Substitutions in a minibinder against ribonuclease VapC

Our target was the bacterial ribonuclease VapC: MIVVDTSVWIDVLNGTPAPQAQRCVELIRSGEPVALTDVILTEVLQGLRSDREAALVERHLRAFPILRLQDLDDFVLSARLYRAARRAGVTIRKTLDCLIAAPCVRTGAPLLHADEDFDRLASCTPLRIWTG

We started from this minibinder: SEELKREMKKVKESLREVVAKGFSAPIIMFLVYAYFQEFKNLAEKGDKEVRELFKELYKEIKEKVDLSEEQKEFFKEMIEELESQ

Predicted structure:
């Protein structure tokens, strides 16, 4: 199972020819288990300009497995990831990054992303990055 | 252009492959939507060749995939967007 981050989903849905978006489409076509998280779903949908577009995109994203923040343990795990990064001197600029990382760490699923912040987070946590 | 024609051929072959593999209708429709957005970025709105591609894809997909009425309507809306004046 490969979790695809917000910016990659946005590039796919906008038809942007970015390398990570192309990799995402190829993974889907090859039958690899591509997923997102509940937080990623929120981030994609909140950036859309109309209710109609949001409903369409939601229907499409529901075609994939959605990892949920599970019980309070995933919230506690998210806080632990944030604290681990702070102890390592890594600045977490987006609070939601650790909420995205927690289900990935819990399940061992690697993250496909286009945001250097996740590389930095992975350098000091068990977060795995999908590289191919 | 030649790049557009090459991309159209790749998309047609790609969607035929996923239909043959028995992918679910929601996943097929996600891919259709992603490719539709890509072609909107590559071609002028209302491009005849892109419009004919998506009409052909609709015909082929609905023959082999059990699309819901909502999915059929969504497909038609994409085609109509390419026809807008």
């Amino acid at each position: 199972m490969i979790v695809v981050d917000t910016s990659v989903w946005i590039d796919v849905l906008n038809g942007t020819p970015a390398p990570q978006a192309q990799r995402c489409v190829e993974l889907i076509r090859s039958g690899e288990p591509v997923a997102l998280t509940d937080v990623i779903l929120t981030e994609v949908l909140q950036g859309l300009r109309s209710d109609r577009e949001a409903a369409l995109v939601e229907r499409h994203l529901r075609a994939f497995p959605i990892l949920r923040l599970q019980d309070l343990d995933d919230f506690v795990l998210s806080a632990r990831l944030y604290r681990a990064a702070r102890r390592a001197g890594v600045t977490i600029r987006k609070t939601l990054d650790c909420l995205i990382a927690a289900p990935c760490v819990r399940t061992g699923a690697p993250l496909l992303h286009a945001d250097e912040d996740f590389d930095r987070l992975a350098s000091c946590t068990p977060l795995r990055i999908w590289t191919g | 252009s030649e790049e557009l024609k090459r991309e159209m051929k790749k998309v047609k072959e790609s969607l035929r492959e996923v239909v043959a593999k028995g992918f679910s209708a929601p996943i097929i429709m996600f891919l259709v939507y992603a490719y539709f957005q890509e072609f909107k970025n590559l071609a002028e709105k209302g491009d005849k060749e892109v419009r004919e591609l998506f009409k052909e894809l609709y015909k082929e997909i609905k023959e082999k995939v059990d699309l819901s009425e909502e999915q059929k309507e969504f497909f038609k809306e994409m085609i109509e967007e390419l026809e807008s004046q």

Every structure and every effect on binding described here came from computation, and none from an experiment.

Mutant 1. Introducing L31->F into the binder sharply decreased its predicted affinity for the target. L31, on the binder's second helix, had rested against target I28 and R29, and with phenylalanine there the complex could not be modelled reliably. A rigid ring may have been too bulky for a space that suited leucine. The starting sequence remained our working design.

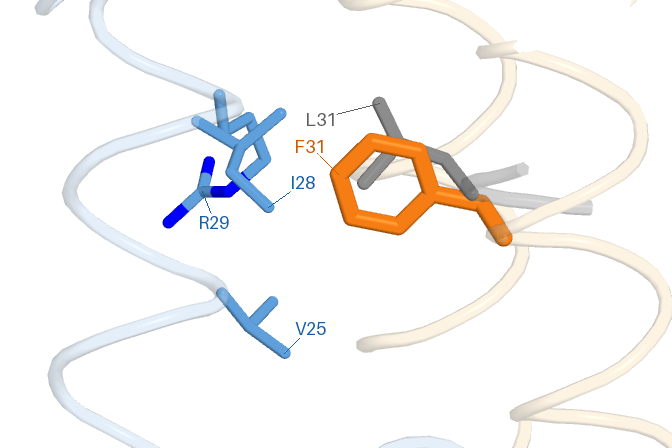
L31->F beside target V25, I28 and R29, with the old side chain in gray, the new one in orange and target residues in blue. Throughout, dashed lines are the polar contacts of just the one model drawn; only those that persist from model to model count as bonds in the text.

Mutant 2. A34->V made predicted binding stronger. The alanine, also on helix 2, had only grazed target V12 and G15, whereas valine packed against V12, so its extra methyl groups probably filled a small hydrophobic gap. Nearby, binder Y33 gained contact with target L56 and binder E38 with target G15, while binder Y35 and Q37 lost their contacts with target V25 and L13, respectively. This mutant became the working design.

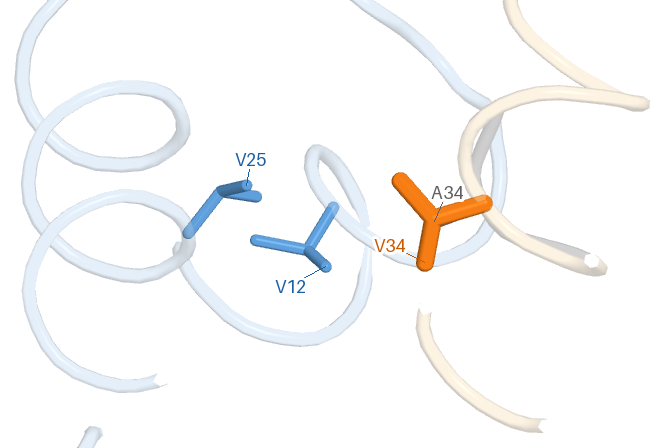
A34->V, shown with target V12 and V25.

Mutant 3. Predicted binding by the F23->Y/L31->A/F74->W variant trailed that of the working design by a wide margin. In the binder, loop residue F23 had lain against target R29 and G31, L31 against target I28, and F74, on helix 4, against target L56 and H60. No dependable arrangement emerged for the mutant. Alanine may have left a hollow beside target I28, but we could not separate the three substitutions, and none was kept.

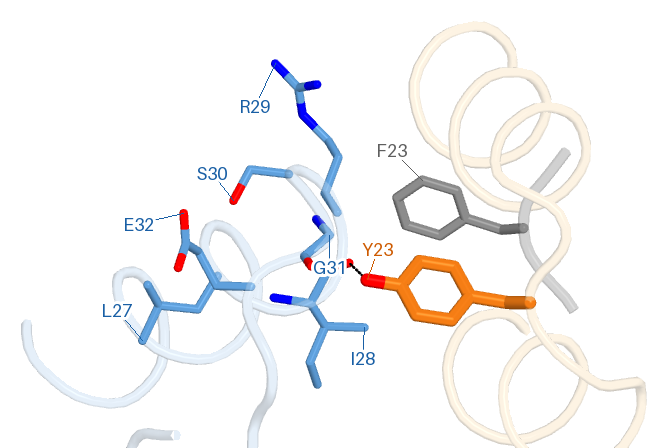
F23->Y, shown with the target stretch from L27 to E32.

Mutant 4. Carrying S14->A/V34->A/Q37->D, the binder was predicted to bind far worse than the working design. Its S14, on helix 1, had brushed target R29, while its V34 and Q37 had met target V12 and N14, respectively. The mutant's position on the target was uncertain. Returning to alanine at 34 undid the earlier gain and probably contributed, though the other substitutions may have added to the loss.

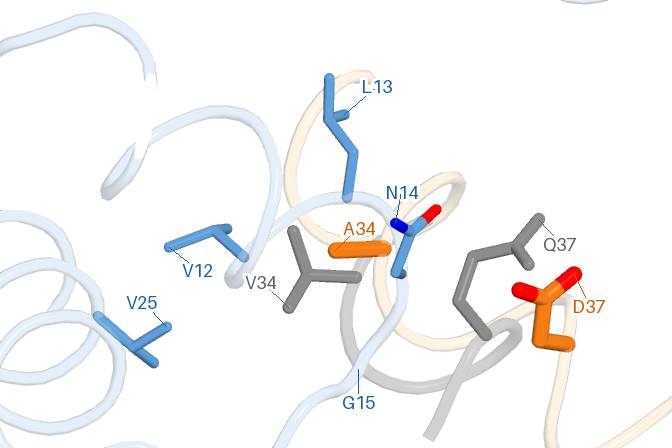
V34->A/Q37->D, shown with target V12 through G15 and V25.

Mutant 5. The binder was next modified through Y35->W, and its predicted affinity held about steady. This helix 2 tyrosine had only skimmed target V25 and R29, and tryptophan found no lasting contact. Binder E17 lost its salt bridge to target R29, and binder E70 its packing against target R59, at no evident cost. Position 35 seemed too peripheral to profit from a larger ring, and tyrosine stayed.

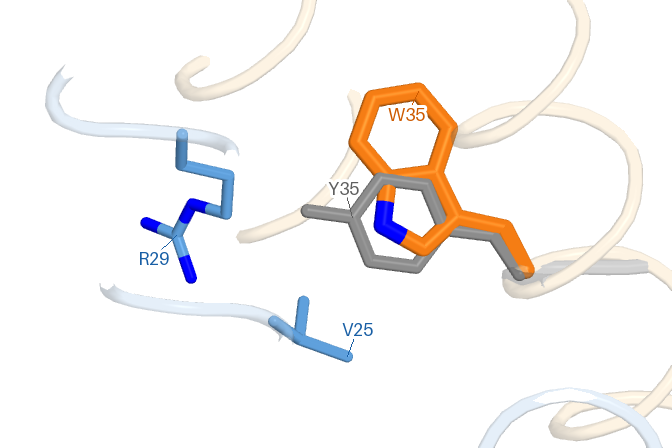
Y35->W, shown with target V25 and R29.

Mutant 6. Introducing P26->L/Y33->T/F74->L greatly decreased the binder's computed affinity. Its P26, early in helix 2, had sat against target A63, its Y33 had spanned target L13, L56 and H60, and its F74 had shared the last two. The mutant gave no trustworthy complex. Threonine lacks tyrosine's reach and is less suited to a helix, which offered one plausible explanation, although that substitution was not tested alone.

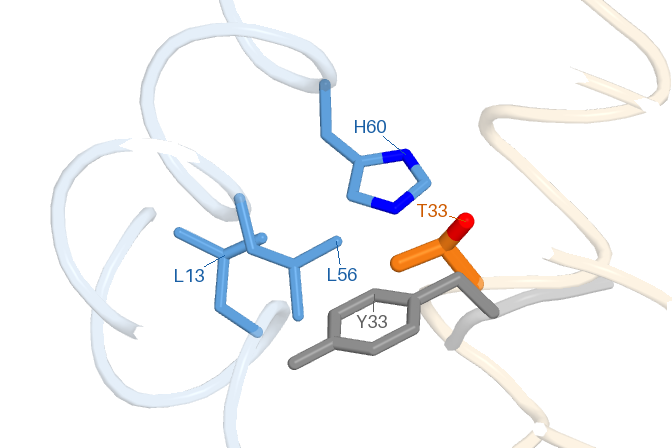
Y33->T, shown with target L13, L56 and H60 in an overlay of the two designs.

Mutant 7. I27->Y/Q37->F/E70->W made predicted binding much weaker. Binder I27, on helix 2, had nestled against target A63 and F64, binder Q37 had touched target N14, and binder E70, on helix 4, had formed a salt bridge with target R59. With large aromatics at all three positions, the binder could not be placed with confidence. Crowding was a reasonable suspect, but no single position could be blamed.

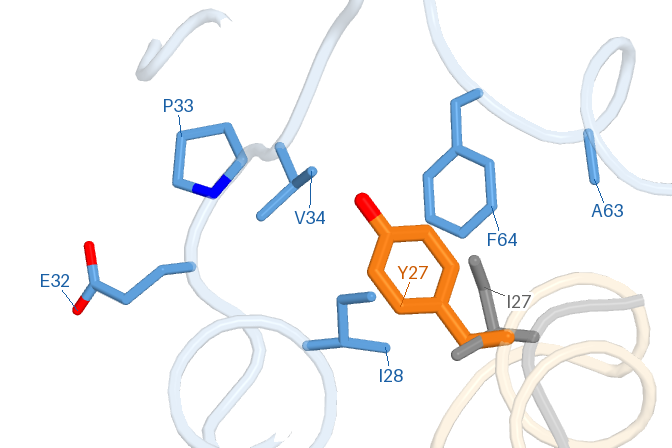
I27->Y, shown with target residues including I28, A63 and F64.

Mutant 8. Modelled binding by the P26->M/F30->E/N41->L variant fell far short of that of the working design. Binder F30, on helix 2, had been surrounded by target W9, V12, L13, I28, H60 and F64. On the same helix, P26 had met target A63, and N41 had hydrogen-bonded to the backbone of target N14 and G15. No reliable structure resulted. Burying a charge in such a hydrophobic patch would be costly, and a leucine side chain cannot form hydrogen bonds, so the loss could have had several causes.

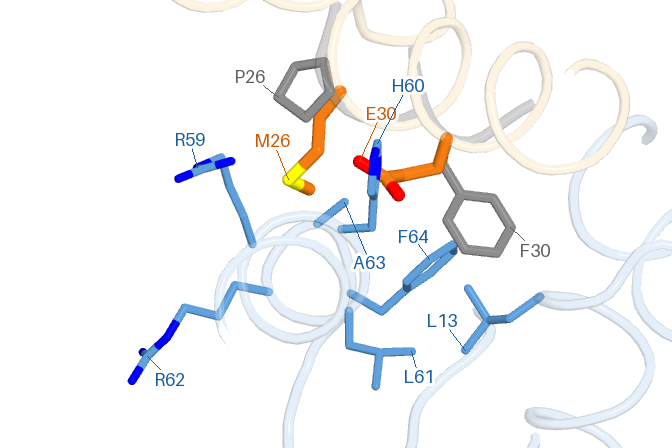
P26->M/F30->E, shown with target L13 and R59 through F64 in an overlay of the two designs.

Mutant 9. Carrying F23->Y alone, the binder was expected to bind much like the working design. Tyrosine kept the packing against target R29, gave up that against G31, and hydrogen-bonded to the backbone of both. Perhaps the new bonds merely repaid the cost of taking the hydroxyl out of water. The substitution was not kept, but it suggested that mutant 3 had suffered mainly from its other changes.

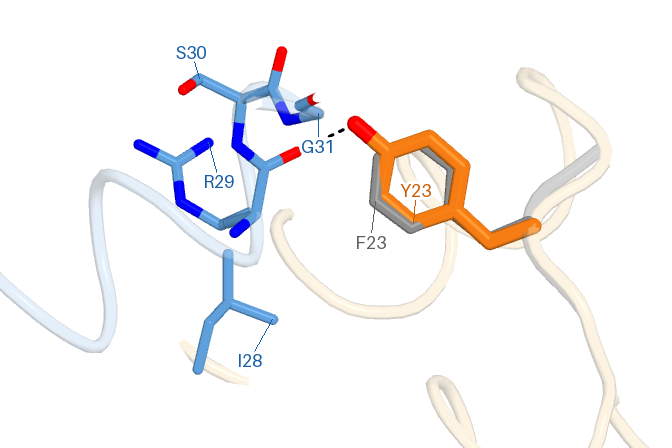
F23->Y, shown with target I28, R29, S30 and G31.

Mutant 10. The binder was then modified through F39->L/D47->F/F74->V, and its predicted affinity rose. Position 39, on helix 2, and position 47, on helix 3, made no sustained target contact before or after. Valine at 74 still met target L56 but no longer reached H60. Binder Y35 regained target V25, while binder Y33 let go of target L56. These contacts did not explain the gain, which might have involved the binder's own packing. All three substitutions entered the working design.

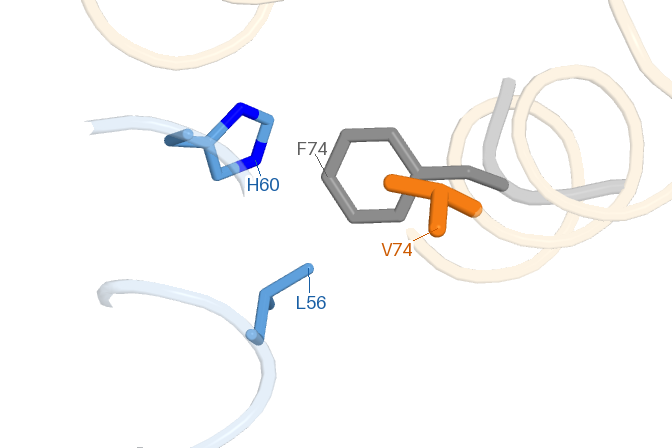
F74->V, shown with target L56 and H60.

Mutant 11. Introducing V18->Q/K21->W/Y33->H decreased the binder's predicted affinity. On helix 1, glutamine at 18 grazed target R29 as valine had, while tryptophan at 21 lost lysine's faint contact with it. Histidine at 33 still lay against target L13 and H60 and added a hydrogen bond to the L13 backbone. Binder Y35 traded packing against target V25 for a hydrogen bond to R29, binder E17 lost its salt bridge, and binder F23 left target G31. The added hydrogen bonds apparently did not offset the losses.

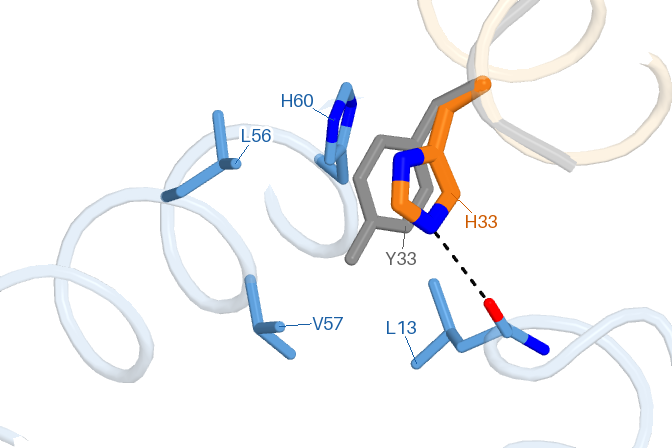
Y33->H, shown with target L13, L56, V57 and H60.

Mutant 12. E70->G made predicted binding essentially no different. The glutamate had both leaned on target R59 and formed a salt bridge with it, and glycine did neither. The pairing seemed to contribute little overall, as is common for charges that water can solvate just as well. The working design kept E70.

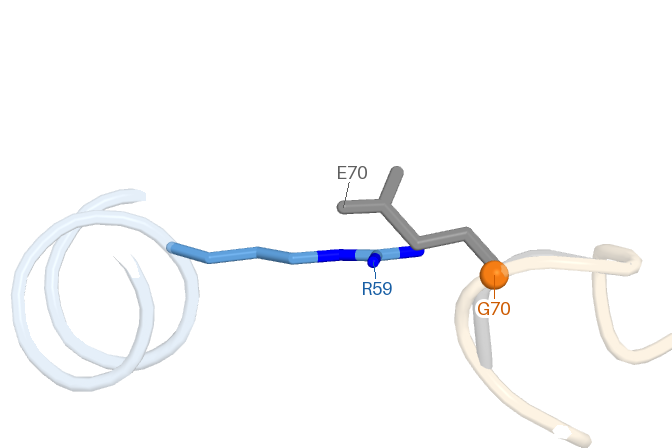
E70->G, shown with target R59.

Mutant 13. Predicted binding by the E70->W variant trailed that of the working design. Tryptophan lay against target L56 and R59 but could not form the salt bridge. Since glycine had lost the same bridge without penalty, the likelier problem was the ring itself, whose bulk may have sat awkwardly here despite the added contact.

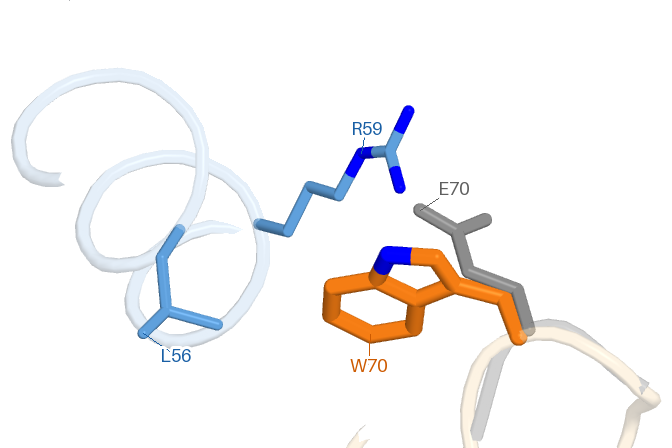
E70->W, shown with target L56 and R59.

Mutant 14. Carrying E17->D/Y33->S/Q37->S, the binder was predicted to bind far worse than the working design, and it sat differently on the target. The shorter aspartate on helix 1 lost the salt bridge to target R29. Position 33 left target L13 and H60 and only brushed V25, I28 and R29, while position 37 moved from the fringe of target L13 through G15 to that of I28 through G31. Losing the tyrosine ring may have helped dislodge helix 2.

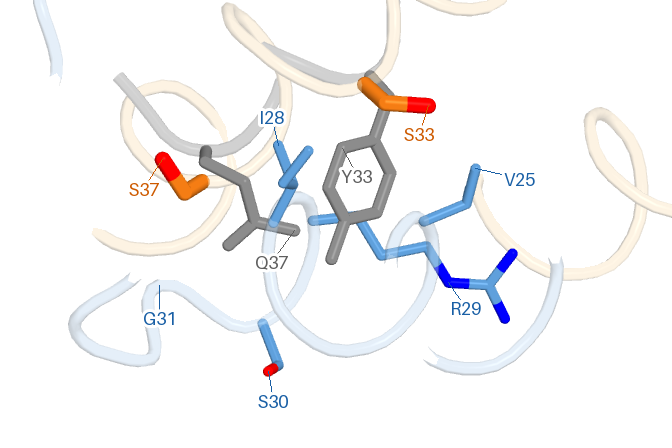
Y33->S/Q37->S, shown with target V25 and I28 through G31 in an overlay of the two designs.

Mutant 15. When the binder was modified through F23->Y/E38->D/N41->Y, its computed affinity fell steeply. Its Y23 again hydrogen-bonded to the backbone of target R29 and G31. On helix 2, however, D38 scarcely reached target G15, and Y41 lost asparagine's bonds to the backbone of target N14 and G15. Binder E17 and Y35 also lost their partners. Because F23->Y alone had been neutral earlier, suspicion fell on positions 38 and 41.

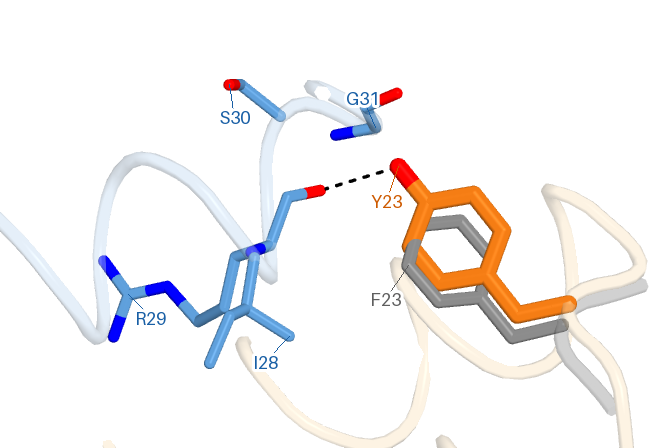
F23->Y, shown with target I28 through G31.

Mutant 16. Introducing Y33->V/E38->R/E77->M greatly decreased the binder's predicted affinity and changed its placement. Valine at 33 lay against target V25, I28 and R29 instead of L13 and H60, and arginine at 38 lost the contact with target G15. On helix 4, E77 had formed a salt bridge with target R52, whereas methionine merely grazed target R29. Removing several footholds together probably let the binder shift.

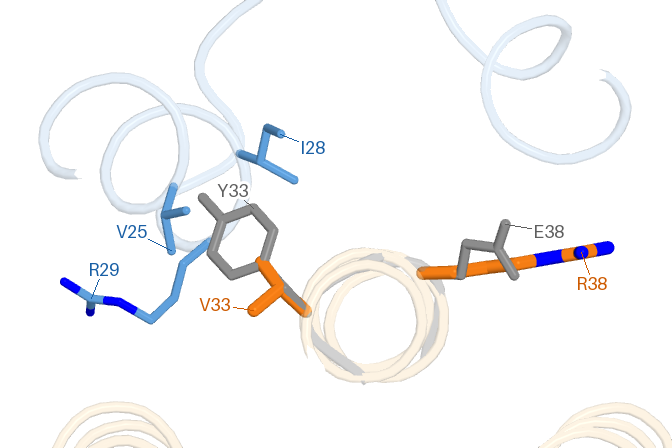
Y33->V/E38->R, shown with target V25, I28 and R29 in an overlay of the two designs.

Mutant 17. S14->D made no appreciable difference to predicted binding. Aspartate kept serine's contact with target R29 and added a salt bridge to it. That arginine already had a partner in binder E17, so a second acid may have had little to offer. Serine stayed in the working design.

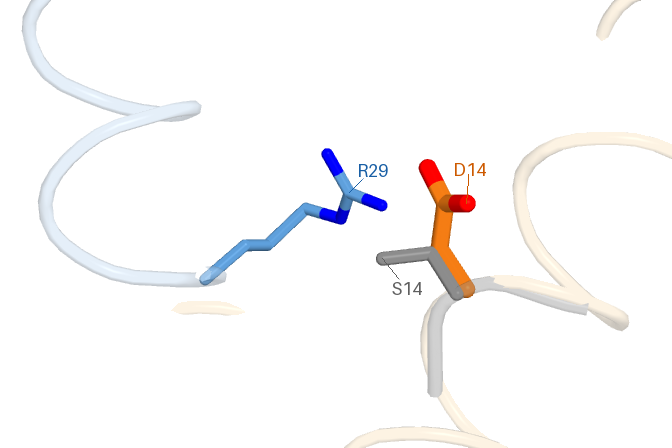
S14->D, shown with target R29.

Mutant 18. Computed binding by the S14->A/F23->L/Q37->K variant resembled that of the working design. Binder A14 and L23 both still rested on target R29, though leucine did not reach G31. Lysine at 37, like glutamine, only skirted target L13 through G15, and binder K21 gained a hydrogen bond to the backbone of target R29. These positions appeared tolerant of this combination, which was not carried forward.

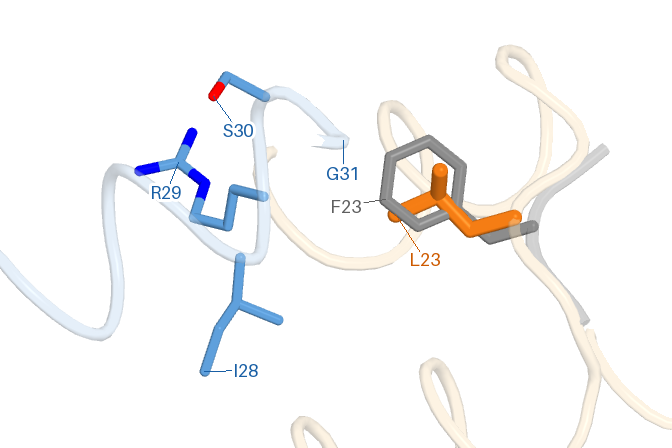
F23->L, shown with target I28, R29, S30 and G31.

The best design overall was therefore mutant 10, which carried A34->V/F39->L/D47->F/F74->V and was predicted to bind far better than the start.

Its sequence was: SEELKREMKKVKESLREVVAKGFSAPIIMFLVYVYFQELKNLAEKGFKEVRELFKELYKEIKEKVDLSEEQKEVFKEMIEELESQ

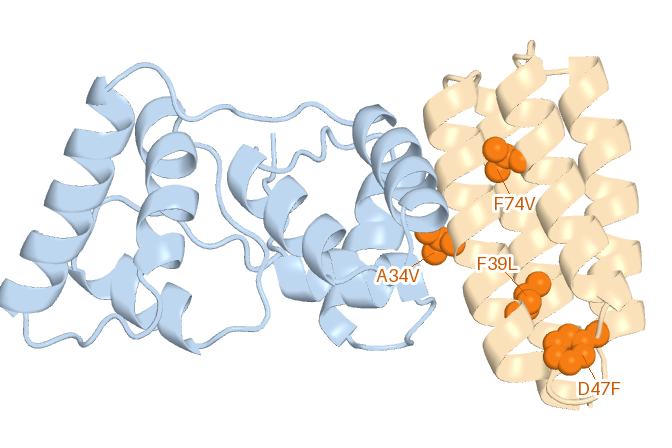
The whole final complex, with the target in pale blue, the binder in pale orange and the side chains that differ from the start as orange spheres.

So what did VapC want from a binder? The predictions favored a largely hydrophobic face on helix 2, centered on F30 in the patch formed by target W9, V12, L13, I28, H60 and F64, with binder P26 and I27 beside target A63. Single substitutions gave the clearest lessons: valine was preferred to alanine at 34, against target V12, and leucine was strongly preferred to phenylalanine at 31, against target I28.

The predictions also appeared to favor tyrosine at 33, across target L13 and H60, and glutamate at 38 with asparagine at 41, holding target N14 and G15. That evidence, like the evidence for binder positions 26, 27 and 30, came only from combined substitutions. Valine at 74 sufficed against target L56, though the accompanying gain could not be divided among positions 39, 47 and 74.

Around this core, the favored design set acidic E17, E70 and E77 opposite target R29, R59 and R52, respectively, yet removing the bridge at 70 or adding one at 14 changed little, as did new hydrogen bonds at 23. What the predictions argued against was extra bulk at 31 or 70 and, less certainly, a charge at 30, a short side chain at 33, or the loss of the hydrogen bonds from 41 to the target's backbone.